Researcher: Which surface does the binder cover? The target is phage antitermination protein Q from Moraxella, possibly just one domain, and the binder is an 82-residue minibinder.

Target sequence: MSKQTVGFVDLYEWGRWVRQDSDRLGYQSPWLLLMRNNVQISRTPAPAISDDEAMTIDAAVAKLARHSLVLHRVLCYHYICGWSLRRIARAYLTPLEYGADSNKRVSVYAAQALLARAEGFVHGTIENG

Starting binder: DDDSDDDESDAEKKAFRKLKKEFKKAIKAFKKNGGGNRDAKITARKLATLLHMLPPPNEEDAEEVAKAFKKFNRIKSDKASR

A model of the two together, with the target as the first chain:
């Protein structure tokens, strides 16, 4: 059977793949400290995508990091850490744009636009790459 | 104030440094067998993604991670990394 082309990028499954082996591979799960919601990720069901499909997506995500670290982080906070757009706007984008002591806020709409740009970059990279 | 004792700031610094140590360890495991250790390659890719997610606590940690990324990117795998 020839391998099917990746028609739809499954970033939720890629995020599960990134989280999957943290405790099996002998490294600590320090990203749990960043989630702050006491989420247990001690055992995640196996992702529906293969390692090869996940590595293809991850390579595109790595190119995104070289293109724009902000877009990369917005994507990762959403798909790896499970952050809502509101949390991304408040906890990451607002301090980044205005500093920790400002009363100005980055809107949820702006966070949504950044996430959509990041998703488009990854999808386009896989299709053209 | 040199004695910033914010537990959350210290936890983020510890998390970054643990990921950095594990990343360097995964790179060594991947490199040791001529790039044939697929589990080490996968681990290194996941750790690289997580490290890009975290702001480095200082310039020295940032430079160490950047050097580790360069070392990782120089290791050719038998499979296309696409």
């Amino acid at each position: 059977m020839s391998k099917q082309t990746v028609g739809f990028v499954d970033l939720y499954e890629w995020g599960r793949w990134v989280r999957q082996d943290s405790d099996r591979l002998g490294y600590q799960s320090p990203w749990l400290l960043l989630m702050r919601n006491n989420v247990q990720i001690s055992r995640t069901p196996a992702p529906a995508i293969s390692d090869d499909e996940a590595m293809t997506i991850d390579a595109a995500v790595a190119k995104l990091a070289r293109h724009s670290l902000v877009l990369h982080r917005v994507l990762c906070y959403h798909y790896i850490c499970g952050w809502s757009l509101r949390r991304i706007a408040r906890a990451y984008l607002t301090p980044l744009e205005y500093g920790a002591d400002s009363n100005k806020r980055v809107s949820v709409y702006a966070a949504q636009a950044l996430l959509a740009r990041a998703e488009g970059f990854v999808h386009g990279t896989i299709e053209n790459g | 104030d040199d004695d910033s004792d914010d537990d959350e700031s210290d936890a983020e610094k510890k998390a970054f440094r643990k990921l950095k140590k594990e990343f360097k360890k995964a790179i060594k495991a991947f490199k040791k067998n001529g790039g044939g250790n697929r589990d080490a390659k996968i681990t290194a890719r996941k750790l690289a993604t997580l490290l890009h997610m975290l702001p480095p606590p200082n310039e020295e940690d940032a430079e160490e991670v950047a050097k580790a990324f360069k070392k990782f990117n120089r290791i050719k795998s038998d499979k296309a990394s696409r």

Modeller: It covers a largely helical face. The target offers nonpolar side chains such as W17, V18, W31, M55 and Y77, a loop carrying Y27, and the acidic D21, D51, D52 and D58. The binder's second helix makes most of the contacts, with its first alongside. All structures and binding changes here are computed, not measured. Each mutant of the binder is compared with the template, the best design so far.

Researcher: What does I42T/K46V do, in the second helix?

Modeller: Predicted affinity is far lower, and no reliable pose emerges. In the template, I42 rests on the target's W17 and D51. K46 lies against target W17 and V18, hydrogen-bonds to the W17 backbone and forms a salt bridge with D21. Valine cannot supply those polar bonds and threonine is less hydrophobic than isoleucine, so either could be responsible.

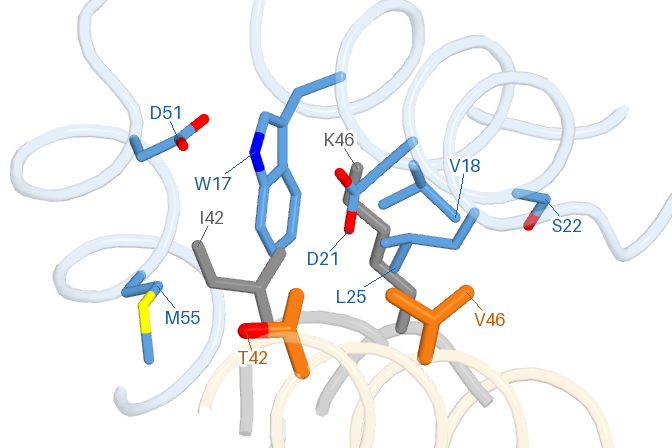
I42T/K46V near target W17, V18, D21 and D51, with old side chains gray, new ones orange and target residues blue. Only one of the repeated predictions is pictured each time, with dashes for its possible hydrogen bonds; only those that persist from model to model count as bonds in the text.

Researcher: And L47W/R82K?

Modeller: Predicted affinity is essentially unchanged, so the template stays. Leucine 47 leans on target Y27, whereas tryptophan lies against D21 and L25, apparently trading one patch for another. The binder's terminal R82 only grazes target A59, and lysine makes no lasting contact.

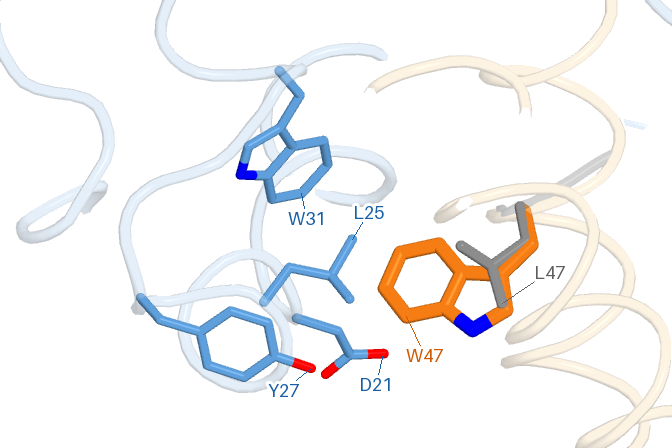
L47W with target D21, L25 and Y27.

Researcher: What about the conservative pair E22D/K79R?

Modeller: The modelled interaction holds about steady. E22, in the binder's first helix, touches target Y27, and the shorter aspartate gives that up, which suggests the contact is worth little. Neither residue at binder position 79 engages the target consistently.

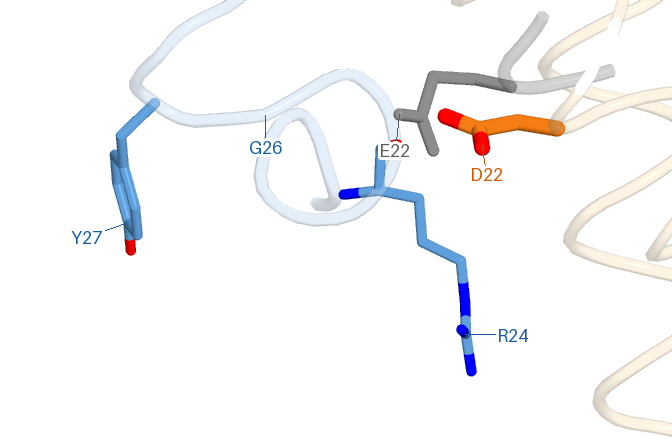
E22D beside target R24, G26 and Y27.

Researcher: How does L47I/L54Y compare?

Modeller: Again, predicted affinity hardly moves. Isoleucine 47 merely brushes target Y27. In the loop after the second helix, L54 rests on target L34 and makes a backbone hydrogen bond to R73; tyrosine bonds to the L34 backbone instead. Both positions seem to allow some variety.

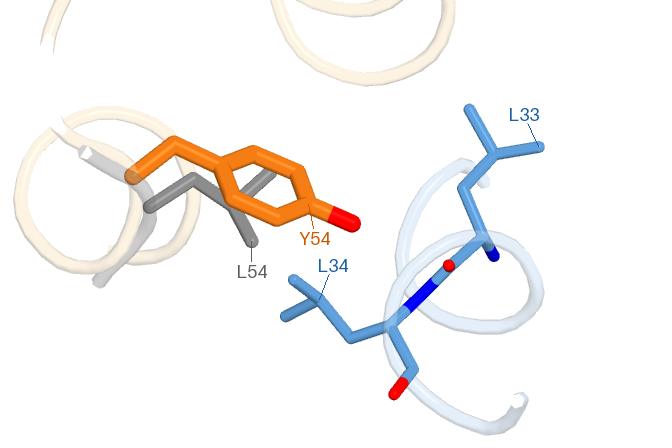
L54Y next to target L33 and L34.

Researcher: What happens with L19K/R82M?

Modeller: Predicted affinity decreases sharply, with no dependable placement of the binder. L19, in the first helix, sits on target P30, and lysine would bring a charge to that nonpolar contact. It is the likelier cause, since binder position 82 is hardly involved, but the two are not separated.

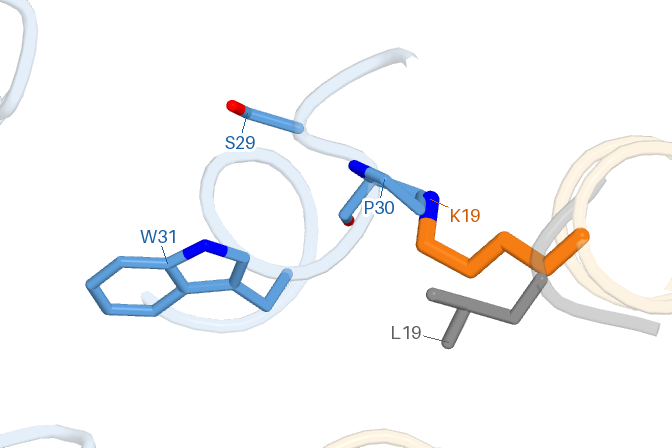
L19K laid onto the template's pose, near target S29, P30 and W31.

Researcher: And I42N/M53F?

Modeller: The modelled interaction gets much weaker, and the pose becomes uncertain. The binder's M53 nestles against target C76, Y77 and C81, while its backbone bonds to R73 and Y77. A rigid ring may not fit where flexible methionine does. Asparagine 42 also puts a polar group where isoleucine covers target W17.

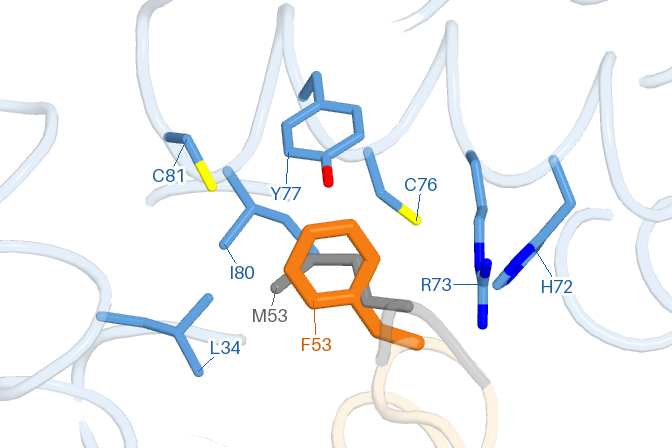
M53F among target R73, C76, Y77, I80 and C81.

Researcher: Where does K46L/L54W land?

Modeller: Far lower in predicted affinity, without a convincing complex. Leucine 46 keeps a hydrocarbon chain but cannot pair with target D21, as with valine earlier. That suggests the lysine's charge matters, although tryptophan 54 could also be too bulky beside target L34.

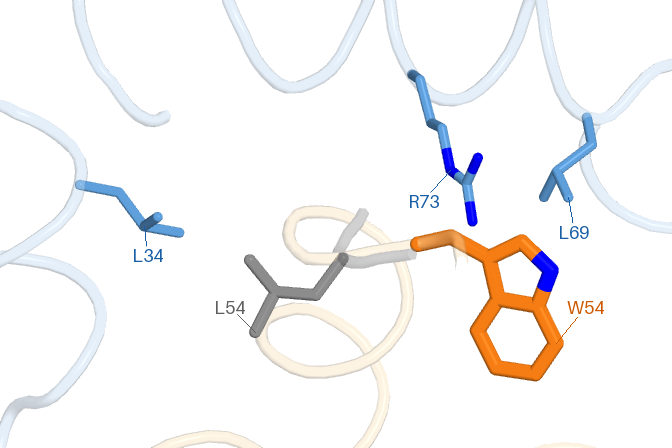
L54W laid onto the template's pose, with target L34, L69 and R73.

Researcher: What comes of L50Y/M53H?

Modeller: A large decrease in predicted affinity, and no trustworthy pose. The binder's L50 normally lies against target V18 and W31. Tyrosine adds bulk and a hydroxyl there, while histidine puts a polar ring in place of M53. Either might disrupt the close nonpolar fit.

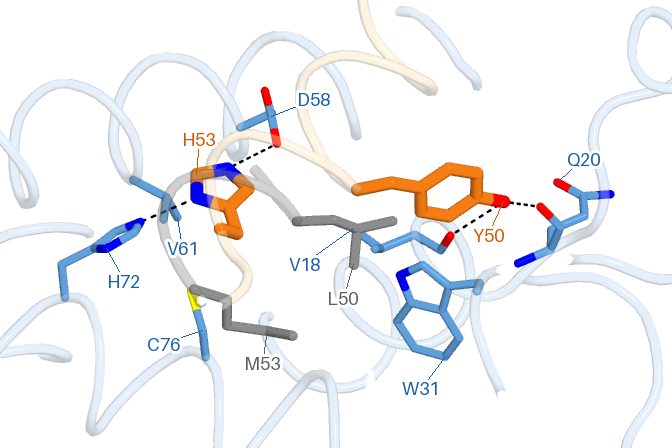
L50Y/M53H with target V18, W31, H72 and C76.

Researcher: How about A15L/N73D?

Modeller: Predicted affinity is higher, and this mutant becomes the template. Alanine 15, in the first helix, scarcely reaches target P30 and L33, but leucine settles against Y27, P30 and W31. Covering those rings plausibly explains the gain, even though the binder's K41 loses contact with target M55. Binder position 73, in the third helix, has no steady contact either way; both mutations are carried forward.

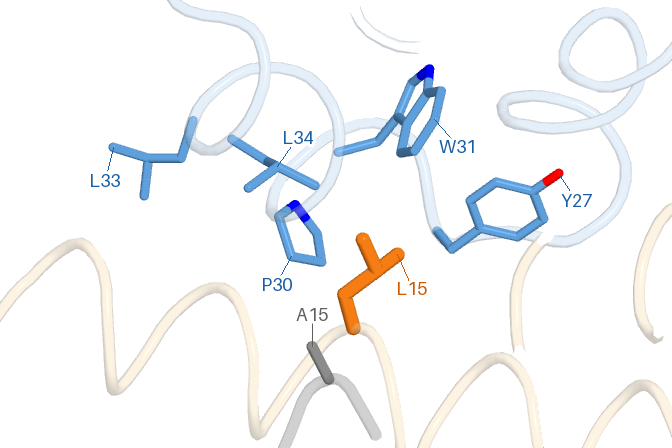
A15L with target Y27, P30, W31 and L33.

Researcher: On that template, what does I42K/M53I do?

Modeller: The modelled interaction gets weaker. Lysine 42 still touches target W17 and M55 and gains a salt bridge with D51. M53, which in this template also reaches target W31, gives way to an isoleucine that keeps C76 and Y77 but loses W31 and C81. The new charge pair seems not to repay the lost packing.

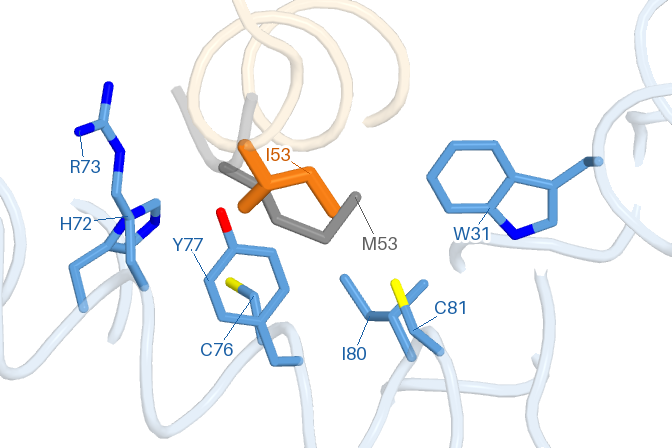
M53I among target W31, C76, Y77 and C81.

Researcher: And R45M/H52T, both in the second helix?

Modeller: Predicted affinity increases, so both mutations enter the template. Arginine 45 has a salt bridge with target D58 and a hydrogen bond to the M55 backbone; methionine gives up both and simply packs against those residues. Threonine 52 keeps histidine's contact with target H72 and its backbone bond to R73. The contacts don't explain the gain, though an exposed salt bridge can be worth little because water competes for both charges.

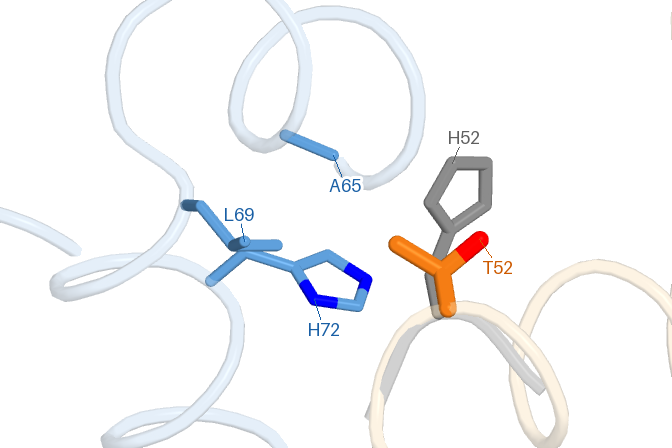
H52T near target A65, L69 and H72.

Researcher: What is the result for A29K/M53I?

Modeller: Predicted affinity is lower. Binder position 29 stays clear of the target, while isoleucine 53 retains only target C76, losing W31, Y77 and C81. Several binder contacts around target L25 and G26 also disappear. I suspect the shorter, branched isoleucine cannot reach as methionine does.

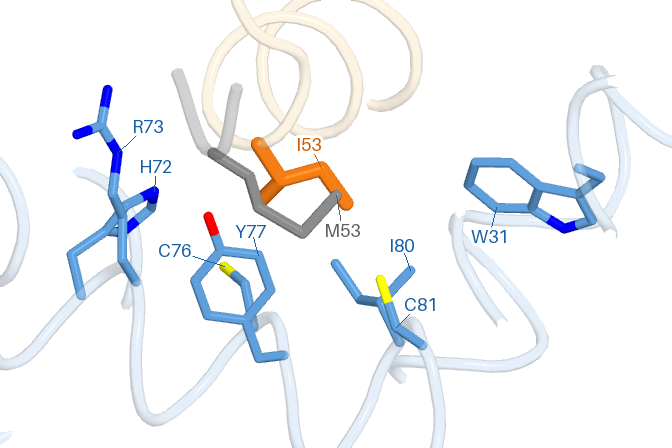
M53I with target W31, R73, C76, Y77 and C81.

Researcher: Does I42K/M53I behave differently now that the template has M45 and T52?

Modeller: No, the modelled interaction gets weaker here too. Lysine 42 again pairs with target D51, this time letting go of M55, and isoleucine 53 holds only C76. The binder's L54 also loses its backbone bond to target R73, consistent with a looser fit at that end of the helix.

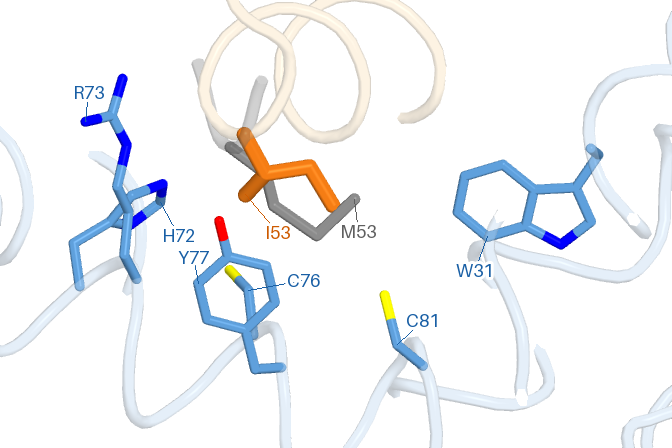
M53I beside target W31, H72, C76 and Y77.

Researcher: What about L15A/L19Q in the first helix?

Modeller: Predicted affinity decreases. In this template both leucines touch target Y27, and L15 also meets W31. Alanine 15 reaches only P30, while glutamine 19 hydrogen-bonds to target S29 and lies against W31. The binder's L50 loses Y27 too, so uncovering that ring is a plausible cost.

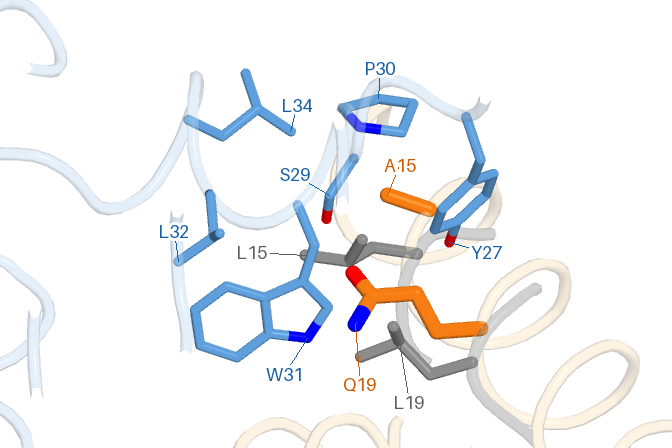
L15A/L19Q with target Y27, S29, P30 and W31.

Researcher: And L15I/M45S?

Modeller: That mutant's predicted affinity is lower. Isoleucine 15 touches target P30 and W31 but misses Y27, and little serine 45 keeps M55 but not D58. Leucine's shape and methionine's length may both count.

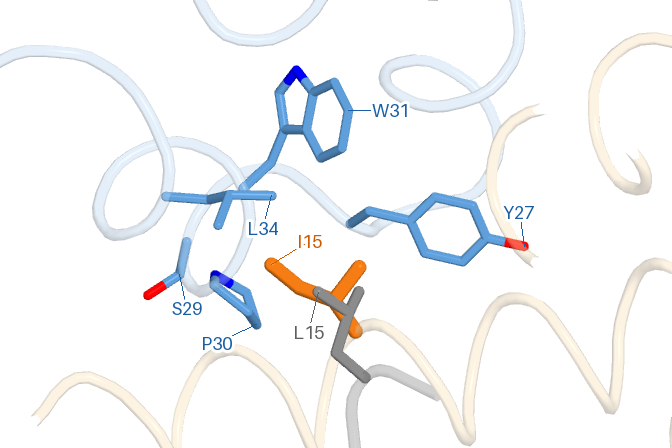
L15I near target Y27, P30 and W31.

Researcher: How does M45V/M53I fare?

Modeller: The modelled interaction gets much weaker. Valine 45 keeps target M55 and D58 and adds W17, while isoleucine 53 loses C81 and the backbone bond to R73. The binder's I42 also slips off target M55. These changes hardly account for so large a drop; two side chains that branch close to the backbone may suit this helix poorly.

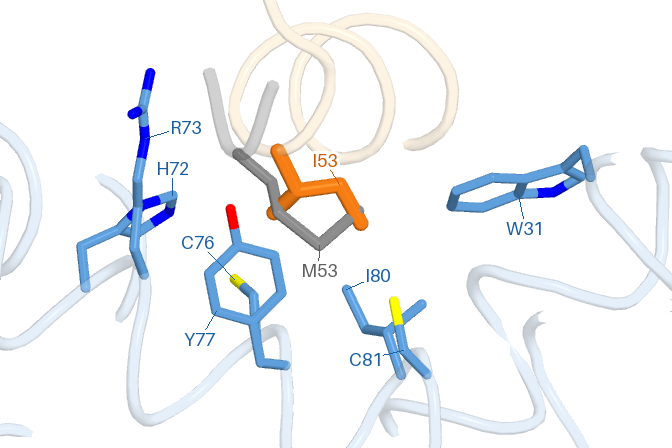
M53I with target W31, R73, Y77 and C81.

Researcher: What does K18D/R38Q give?

Modeller: Lower predicted affinity. The binder's K18 lies on target G26, and aspartate shifts to Y27. R38 forms a salt bridge with target D52, whereas glutamine only skims M55. Losing that bridge, and making the binder more negative near an acidic surface, could both contribute.

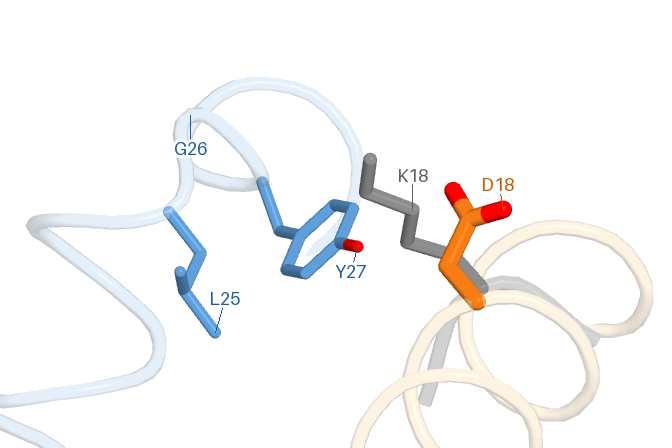
K18D by target L25, G26 and Y27.

Researcher: And the neighbouring pair K46T/L47D?

Modeller: Predicted affinity is far lower, and the binder finds no reliable pose. Threonine 46 cannot form the salt bridge with target D21. Aspartate 47 replaces a leucine lying on target L25 and Y27 and brings negative charge near D21. Every K46 replacement accompanies a large predicted loss, though always with a second mutation.

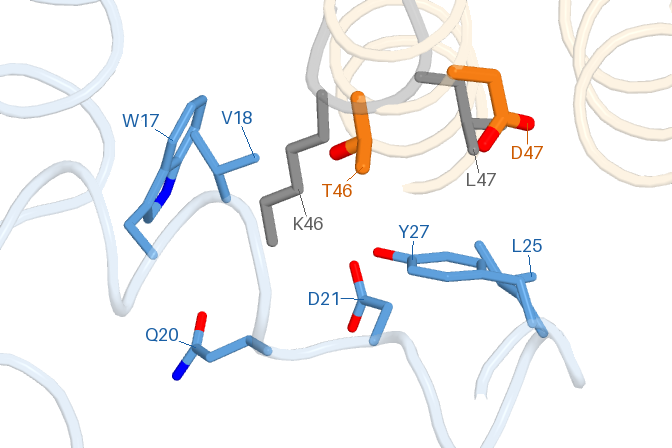
K46T/L47D laid onto the template's pose, with target W17, D21, L25 and Y27.

Researcher: What happens with L15M/M45H?

Modeller: Predicted affinity decreases steeply. Methionine 15 moves from target Y27 and W31 to S29 and P30. Histidine 45 keeps its packing and even adds a hydrogen bond to target D58, but the binder's L50 loses target I80 and its M53 loses C81. Poorer nonpolar packing seems to outweigh the extra bond.

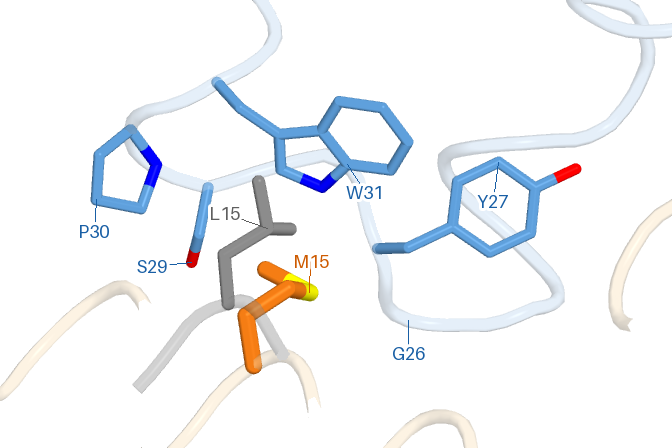
L15M near target Y27, S29, P30 and W31.

Researcher: Which design is best overall?

Modeller: The one carrying A15L/R45M/H52T/N73D. Its predicted affinity is much higher than the starting binder's, and its interface is modelled with confidence.

Final binder: DDDSDDDESDAEKKLFRKLKKEFKKAIKAFKKNGGGNRDAKITAMKLATLLTMLPPPNEEDAEEVAKAFKKFDRIKSDKASR

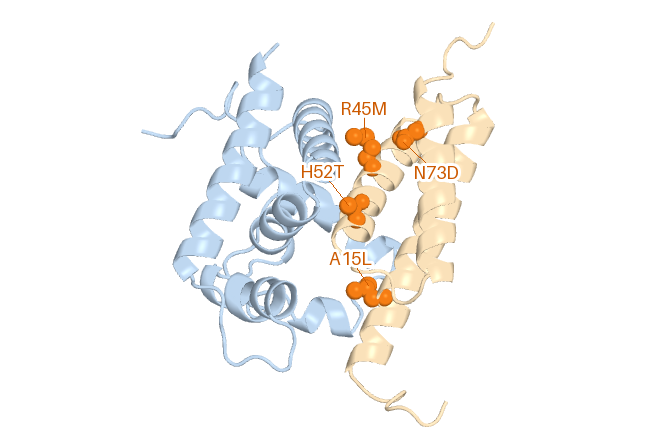
The final complex, with the target pale blue, the binder pale orange and side chains that differ from the start as orange spheres.

Researcher: So what does this target want from a binder?

Modeller: The predictions favor well-fitted nonpolar side chains with a few well-placed positive charges, although paired mutations make each individual preference an inference. On the first helix, they favor leucines at 15 and 19, covering target Y27 and W31. On the second, they favor I42 against target W17 and M55, M45 over M55 and D58, L50 by V18, and a flexible M53 reaching W31, C76, Y77 and C81.

For polar contacts, they favor keeping K46 paired with target D21 and probably R38 with D52. The binder's T49 bonds to target D58, and the backbone of binder residues 52 to 54 bonds to R73. Binder positions 22, 79 and 82 look tolerant of conservative changes, and 47 accepts other hydrophobic residues.

The predictions argue against removing K46, putting rings or isoleucine at 53, swapping leucine 15 even for similar residues, or placing charge at 19 or 47. They also give no reason to trade snug packing for an extra salt bridge or hydrogen bond.